# Designing a minibinder against the toxin RelE

The binder covers a surface of the bacterial addiction module toxin RelE made of a strand, helices and a connecting loop. Leucine, valine and aromatic side chains lie there among charged ones, many of them lysines and arginines.

Target sequence: MNQYRLRFTKPFERRYVKLLKKNRQLKEKVDKTLEILKNNPFSPSLDTHKALSRKGGEVFSSSVTGDIRIVWHFDKLEVLVIILLDLGGHSGSKKVYR

Starting binder, 91 residues: GLIELVEEMIELDKEIKETGSEEAADEFMDALYDFVDESDDDDDDEFVDNLMILQLRLRYAGWFDDELREEYLDDILELLEEQLEKLEEQQ

Backbone model:
């Protein structure tokens, strides 16, 4: 089974730094989730759901913790490439769609 | 500290580029991870932020693209060397 190559958007990178700097436990969980995502984005442990984008495109949300999720989609041009869009929580069970 | 990290990273970068050693690449990644993890409030916030981003890029995007991996290795060394120069200029 081939692994996916992960590419990070600027919004994802900013959230990664903001949320994980000086939070080693959460950083370890996010990094572990990225490894699982790389190997199988639909692994049961990720609880991946299709999500709605304000653009109407196909976007997925995968679980890091009960409160923190990773938002991503498949690259339109390259095979086995995942584009990481956002990292964060949705307190109050509200999904942030743009 | 930072001087020791830069010296280690330079040697590992040479080994990676000369031999393609996966072990040296793993050591490079581990040293970065540990340095970022050990940083504290006294460290330059912008430097640590940028280092975290480059570590992320190298770790997950560079594994399957030798040119991109080399680019990120070079970016990391440049960032580290610039930080050393900044600190030497301050004191």
């Amino acid at each position: 089974m081939n692994q996916y190559r992960l590419r990070f958007t600027k919004p994802f990178e900013r959230r990664y730094v903001k949320l994980l700097k000086k939070n080693r436990q959460l950083k370890e969980k996010v990094d572990k989730t990225l490894e699982i995502l790389k190997n199988n984005p639909f692994s049961p442990s990720l609880d991946t759901h299709k999500a709605l984008s304000r653009k109407g495109g196909e976007v997925f949300s995968s679980s890091v913790t009960g409160d923190i999720r990773i938002v991503w989609h498949f690259d339109k041009l390259e095979v086995l490439v995942i584009i990481l869009l956002d990292l964060g929580g949705h307190s109050g069970s509200k999904k942030v769609y743009r | 500290g930072l001087i020791e990290l830069v010296e280690e990273m330079i040697e590992l970068d040479k080994e990676i580029k000369e031999t393609g050693s996966e072990e040296a690449a793993d050591e490079f990644m581990d040293a970065l991870y540990d340095f970022v993890d050990e940083s504290d409030d006294d460290d330059d916030d912008e430097f640590v932020d940028n280092l975290m981003i480059l570590q992320l890029r190298l770790r997950y995007a560079g594994w399957f693209d030798d040119e991109l991996r080399e680019e990120y290795l070079d970016d990391i060394l440049e960032l580290l060397e610039e930080q050393l120069e900044k600190l030497e200029e301050q004191q």

Every structure and every verdict on binding here is computed, not measured. Each mutant is built on the best design so far, called the template, and compared with it.

## 1. V48I and F64M

If we introduce V48I and F64M, should we expect the binder to improve?

Prediction: No, expect no meaningful change. In binder helix 3, Ile48 rests against target Lys21 as valine does, and Met64 takes over phenylalanine's contact with target Arg5. The template stays.

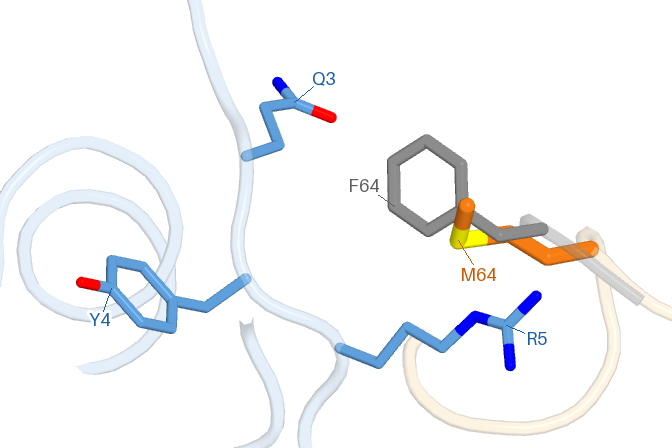
F64M near target Gln3, Tyr4 and Arg5, with the old side chain gray, the new one orange and target residues blue. Each close-up shows one of several predicted models, with close polar atoms joined by dashes; the text follows the consensus of the predictions, so the two can differ.

## 2. S39D and R57Q

Do S39D and R57Q make the binder stickier?

Prediction: No, less sticky. Binder position 39, in helix 2, only grazes target Lys22 either way. Gln57 trades arginine's salt bridge with target Glu13 for a hydrogen bond, and binder Asp41 loses its bridge to target Lys22. Weaker charge pairing may be the cause, though neither mutation can be blamed alone.

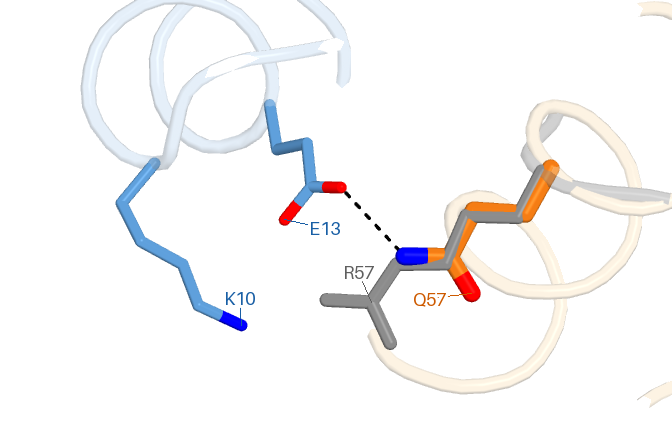
R57Q beside target Lys10 and Glu13.

## 3. M52Y and R57M

How do M52Y and R57M affect recognition of the target?

Prediction: Recognition suffers greatly. In the template, Met52 nestles among target Tyr16, Val17, Leu20, Lys21 and Lys27, while Arg57 pairs with target Glu13. The mutant cannot be placed reliably on the target, so crowding by tyrosine and the loss of charge are only possible explanations.

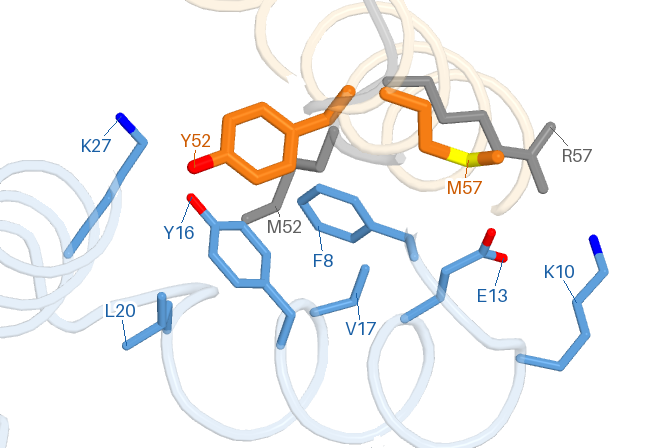
M52Y and R57M with target residues including Glu13, Tyr16 and Leu20.

## 4. Y60F and A61Q

Is binding diminished in the mutant carrying Y60F and A61Q?

Prediction: No, it is enhanced. In binder helix 3, Phe60 gives up tyrosine's hydrogen bond to the target Asp31 backbone but still lies against target Leu6, Phe8, Leu34 and Glu35, and now against Asp31 and Lys38 too. Where Ala61 hardly reaches the target, Gln61 leans on target Phe8 and hydrogen bonds to its backbone. Both mutations enter the template.

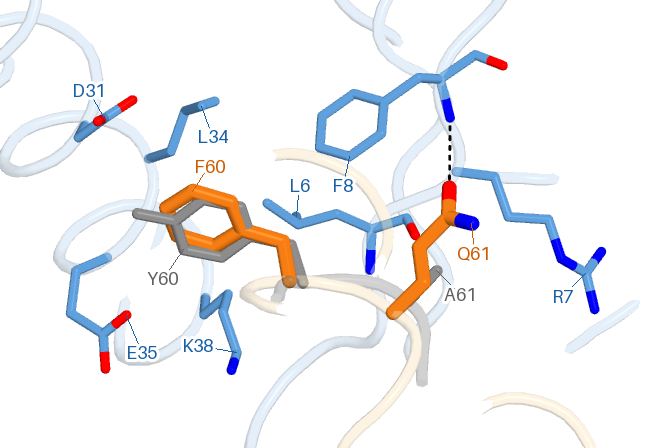
Y60F and A61Q with target residues including Leu6, Phe8, Asp31 and Leu34.

## 5. R59L

Would you expect R59L to destabilise the complex?

Prediction: No, stability likely stays the same. Binder Arg59, in helix 3, forms a salt bridge with target Asp31, which leucine only brushes. That bridge appears dispensable, but the template keeps arginine.

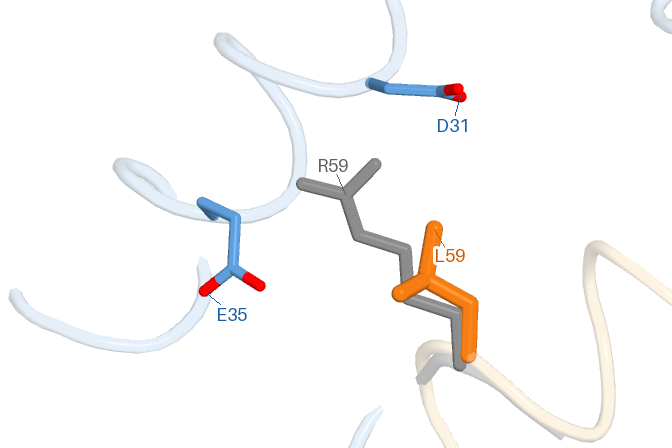
R59L near target Asp31 and Glu35.

## 6. L56W and F64W

Should we expect L56W and F64W to improve the binder?

Prediction: No, expect a steep decline. Binder Leu56 touches target Phe8 and Tyr16, and tryptophan reaches Phe12, Leu34 and Leu84 as well. Binder Trp64 keeps the contact with target Arg5. The added contacts do not explain the decline, although the bulky rings may fit poorly.

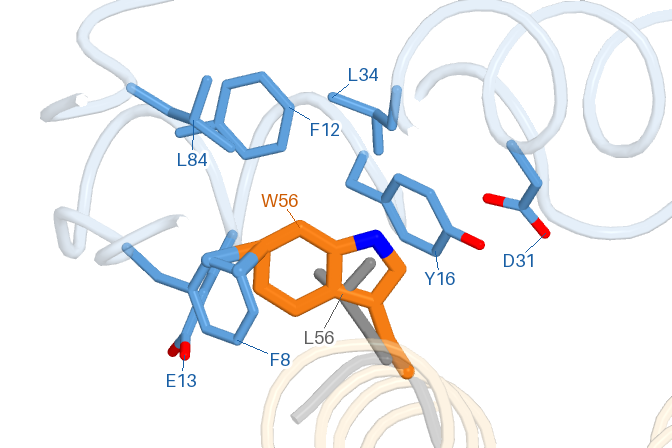
L56W among target residues including Phe8, Phe12, Tyr16 and Leu84.

## 7. F64D

Does F64D make the binder stickier?

Prediction: Yes, stickier. Binder Phe64 lies against target Arg5, whereas Asp64 forms a salt bridge with target Lys38. An acid plausibly suits these basic neighbours better than an oily ring does. F64D joins the template.

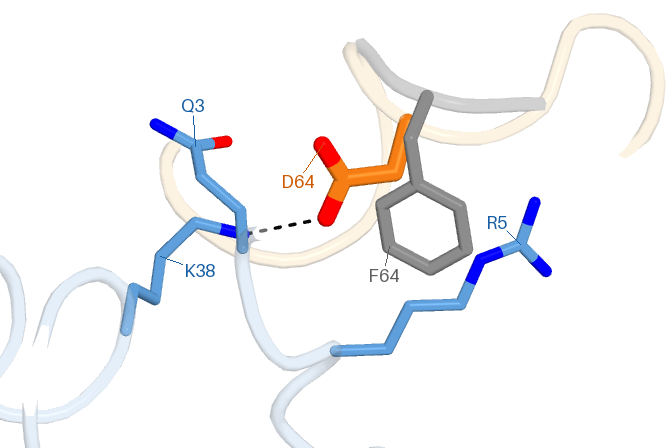
F64D with target Gln3, Arg5 and Lys38.

## 8. M52V

What does M52V do to recognition of the target?

Prediction: Recognition suffers. Valine retains methionine's contacts with target Tyr16 and Val17 but not those with Leu20, Lys21 and Lys27. Hydrogen bonds from binder Asp45 and Gln55 also disappear. Valine is short, is a poor helix former and offers no polar contact in return, any of which may contribute.

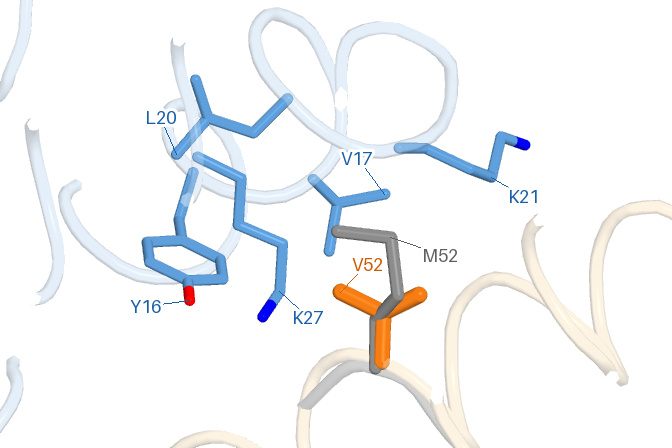
M52V with target Tyr16, Val17, Leu20, Lys21 and Lys27.

## 9. F60Y

Is binding diminished in the F60Y mutant?

Prediction: Yes, diminished. The restored hydroxyl again bonds to the target Asp31 backbone, replacing phenylalanine's packing against that residue. Burying a polar group near target Leu6, Phe8 and Leu34 may cost more than the bond returns. This reversal suggests that Phe60 contributes to the gain in mutant 4.

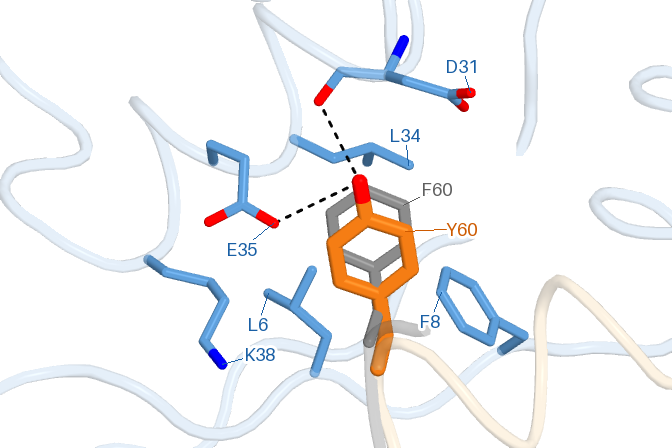
F60Y with target residues including Leu6, Phe8, Asp31 and Leu34.

## 10. M52N

Would you expect M52N to destabilise the complex?

Prediction: No, stability is likely unchanged. Of methionine's broad packing, asparagine keeps only target Val17, but it hydrogen bonds to target Lys27, and the binder's loop rearranges its contacts with target Lys21 and Lys22. The new polar contact may compensate in a way valine cannot. Met52 stays in the template.

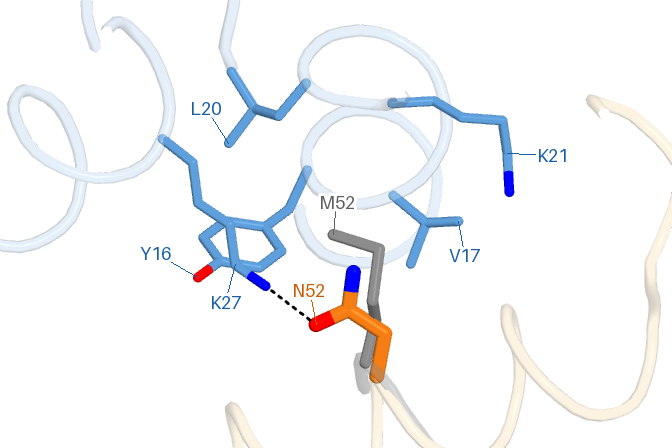
M52N with target Tyr16, Val17, Leu20, Lys21 and Lys27.

## 11. Q61H and D64G

If we introduce Q61H and D64G, should the binder improve?

Prediction: No, expect a decline. Binder His61 still touches target Phe8, while its hydrogen bond moves along the target backbone from Phe8 to Leu6. Gly64 forfeits the bridge to target Lys38 and may loosen the binder's helix. The two effects cannot be separated.

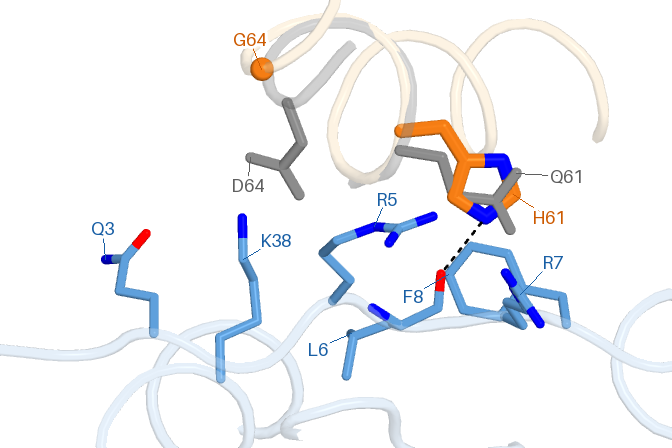
Q61H and D64G with target residues including Leu6, Phe8 and Lys38.

## 12. I53V

Does I53V make the binder stickier?

Prediction: Yes, stickier. The smaller side chain in helix 3 stays on target Glu13 and lets go of Val17. In binder helix 2, Met29 now meets target Lys27, Asp30 pairs with target Arg24, and Tyr33 hydrogen bonds to the target Leu20 backbone. Trimming the side chain may let the binder settle differently. I53V is carried forward.

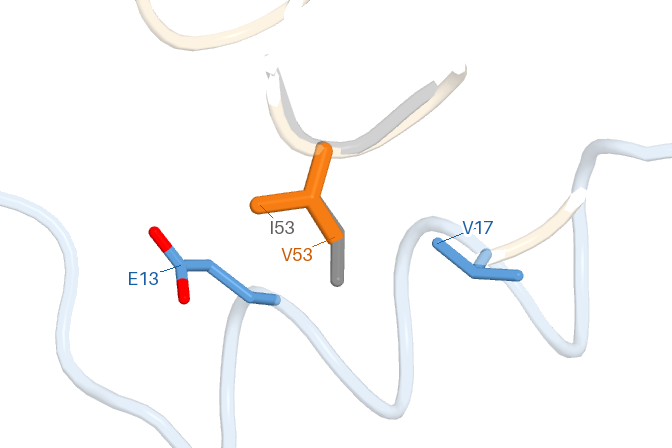
I53V beside target Glu13 and Val17.

## 13. K14E and L51A

How do K14E and L51A affect recognition?

Prediction: It looks essentially the same. Binder positions 14, in helix 1, and 51, in helix 3, make no lasting target contact before or after. Binder Asp64 loses its bridge to target Lys38 without evident cost, so that bridge may not be the whole benefit of F64D. Neither mutation is kept.

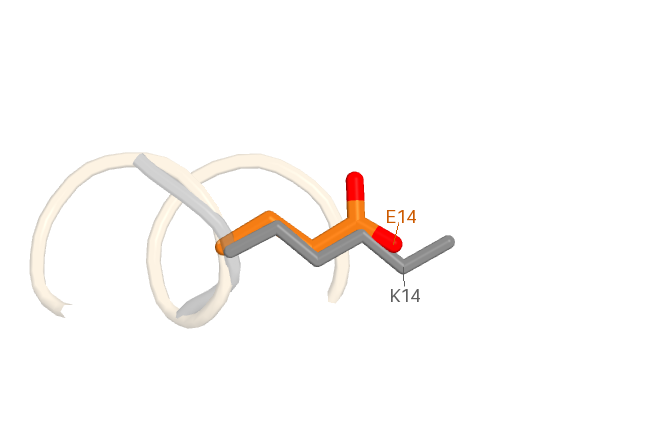
K14E, with no target residue near enough to draw.

## 14. D42P and Q55Y

Is binding diminished by D42P and Q55Y?

Prediction: No, it is about the same. Binder loop position 42 has no steady hold on the target either way, and Tyr55 merely skims target Lys27, where glutamine has no persistent contact in this template. Neither mutation is adopted.

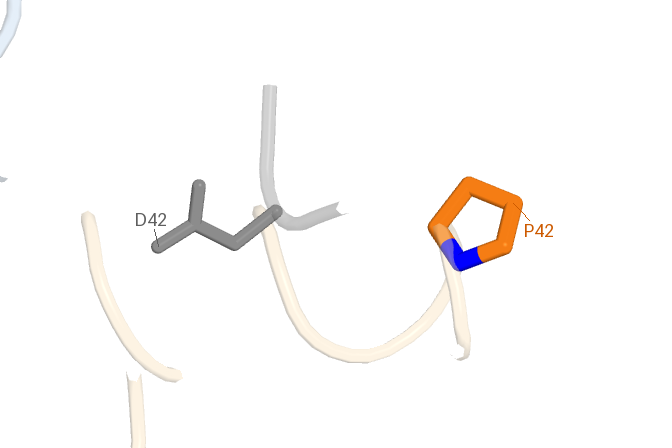
D42P, with the old binder laid onto the new pose and no target residue near enough to draw.

## 15. V36I

Would you expect V36I to destabilise the complex?

Prediction: Yes, it is likely destabilised. Binder Val36 grazes target Lys21 and Lys22, while isoleucine makes no steady contact. The helix 2 contacts gained in mutant 12 vanish, and instead binder Tyr33 bonds to target Glu28 and binder Asp37 pairs with target Arg24. The extra bulk may shift this helix.

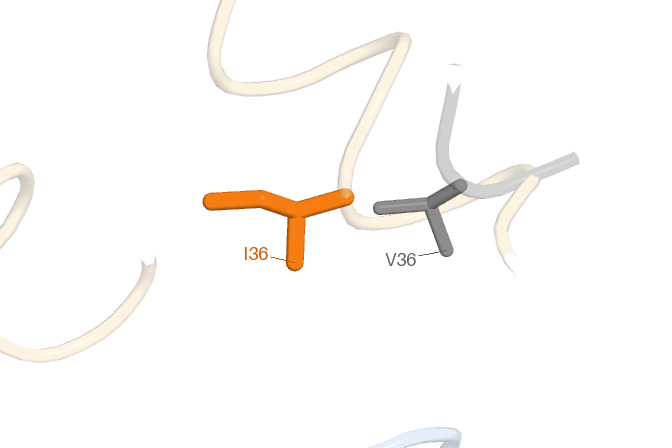
V36I, with the old binder overlaid on the new pose and no target residue within drawing range.

## 16. Y33F and D43E

Should we expect an improvement from Y33F and D43E?

Prediction: No, expect a decline. Binder Phe33 stays against target Arg24 and Lys27 but loses tyrosine's contact with Lys21 and its bond to the Leu20 backbone. Binder loop position 43 has no lasting target contact with either acid. Suspicion falls on Y33F, though this pair cannot establish it.

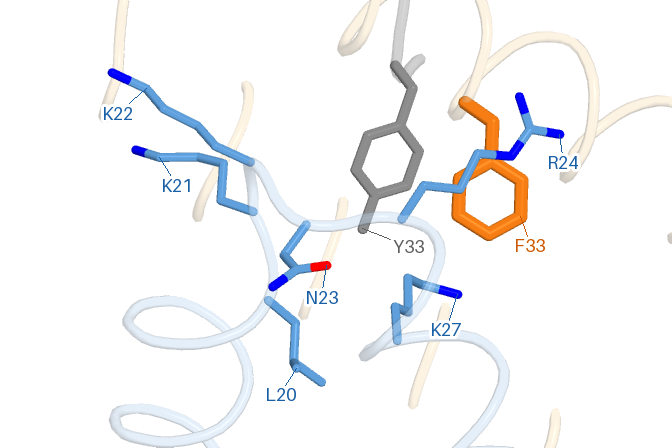
Y33F with target residues including Leu20, Lys21, Arg24 and Lys27.

## 17. D42P

Does D42P alone make the binder stickier?

Prediction: No, about equally sticky. Neither aspartate nor proline engages the target from this loop position. Binder Gln61 loses its bond to the target Leu6 backbone with no apparent penalty, and the template stands.

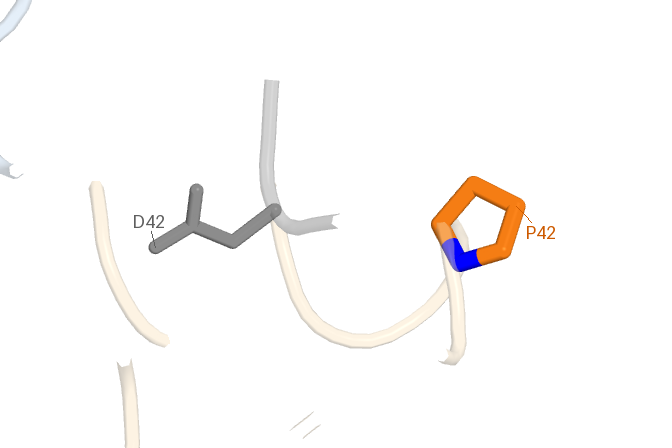
D42P, with the old binder superposed on the new pose and no target residue close enough to show.

## 18. Y33F

What does Y33F alone do to recognition?

Prediction: Recognition suffers greatly. Removing the hydroxyl again removes the bond to the target Leu20 backbone and the contact with target Lys21. Binder Met29 and Asp30 also lose their partners, which suggests that tyrosine anchors helix 2. The contacts do not clearly explain why the decline is milder alongside D43E.

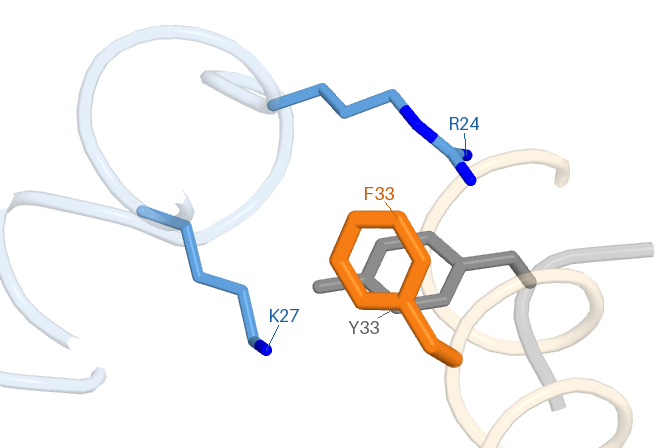
Y33F near target Arg24 and Lys27, with the old binder laid onto the new pose.

## 19. D42P and V48I

Is binding diminished by D42P and V48I?

Prediction: No, it is essentially unchanged. Binder Pro42, like aspartate, has no steady target partner, and Ile48 preserves valine's contact with target Lys21. The template is retained.

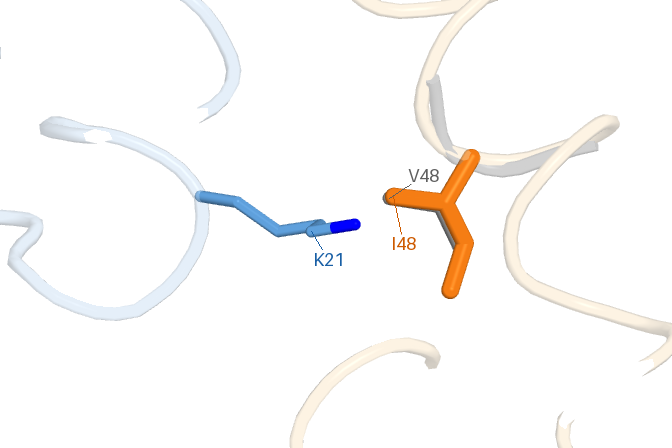
V48I beside target Lys21.

## What RelE wants from a binder

The best design is mutant 12, which carries I53V, Y60F, A61Q and F64D and is predicted to bind far better than the starting binder.

Final sequence: GLIELVEEMIELDKEIKETGSEEAADEFMDALYDFVDESDDDDDDEFVDNLMVLQLRLRFQGWDDDELREEYLDDILELLEEQLEKLEEQQ

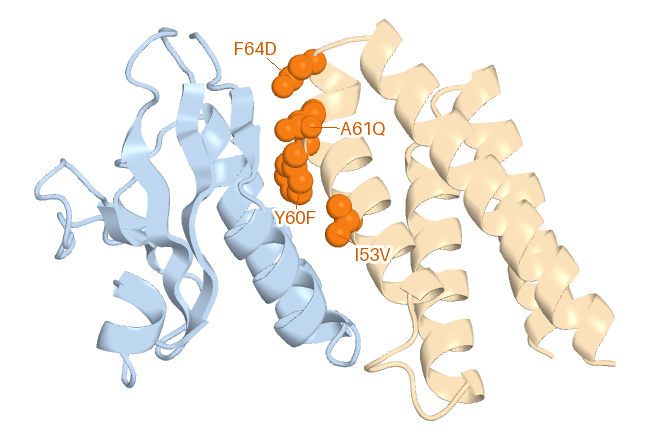
The final complex, with the target pale blue, the binder pale orange and side chains that differ from the start as orange spheres.

The predictions favor a hydrophobic centre on binder helix 3, with Leu56 against target Phe8, Phe12 and Tyr16, and phenylalanine rather than tyrosine at position 60 against target Leu6, Phe8 and Leu34. They prefer valine to isoleucine at binder position 53, while position 52 accepts methionine or asparagine but fares worse with valine.

Around that centre, they favor polar groups that match the target. Binder Tyr33 has the clearest case, with its hydroxyl reaching the target Leu20 backbone. Aspartate suits binder position 64, near target Lys38. Binder Arg57, opposite target Glu13, and binder Gln61, along the target strand, are supported only by paired mutations.

The predictions disfavor removing the binder's Tyr33 hydroxyl, enlarging Val36 to isoleucine, and the combinations M52Y with R57M and L56W with F64W. The changes tried at binder positions 14, 42, 48, 51, 55 and 59 matter little. On this surface, a side chain that touches more of the target does not necessarily improve predicted binding.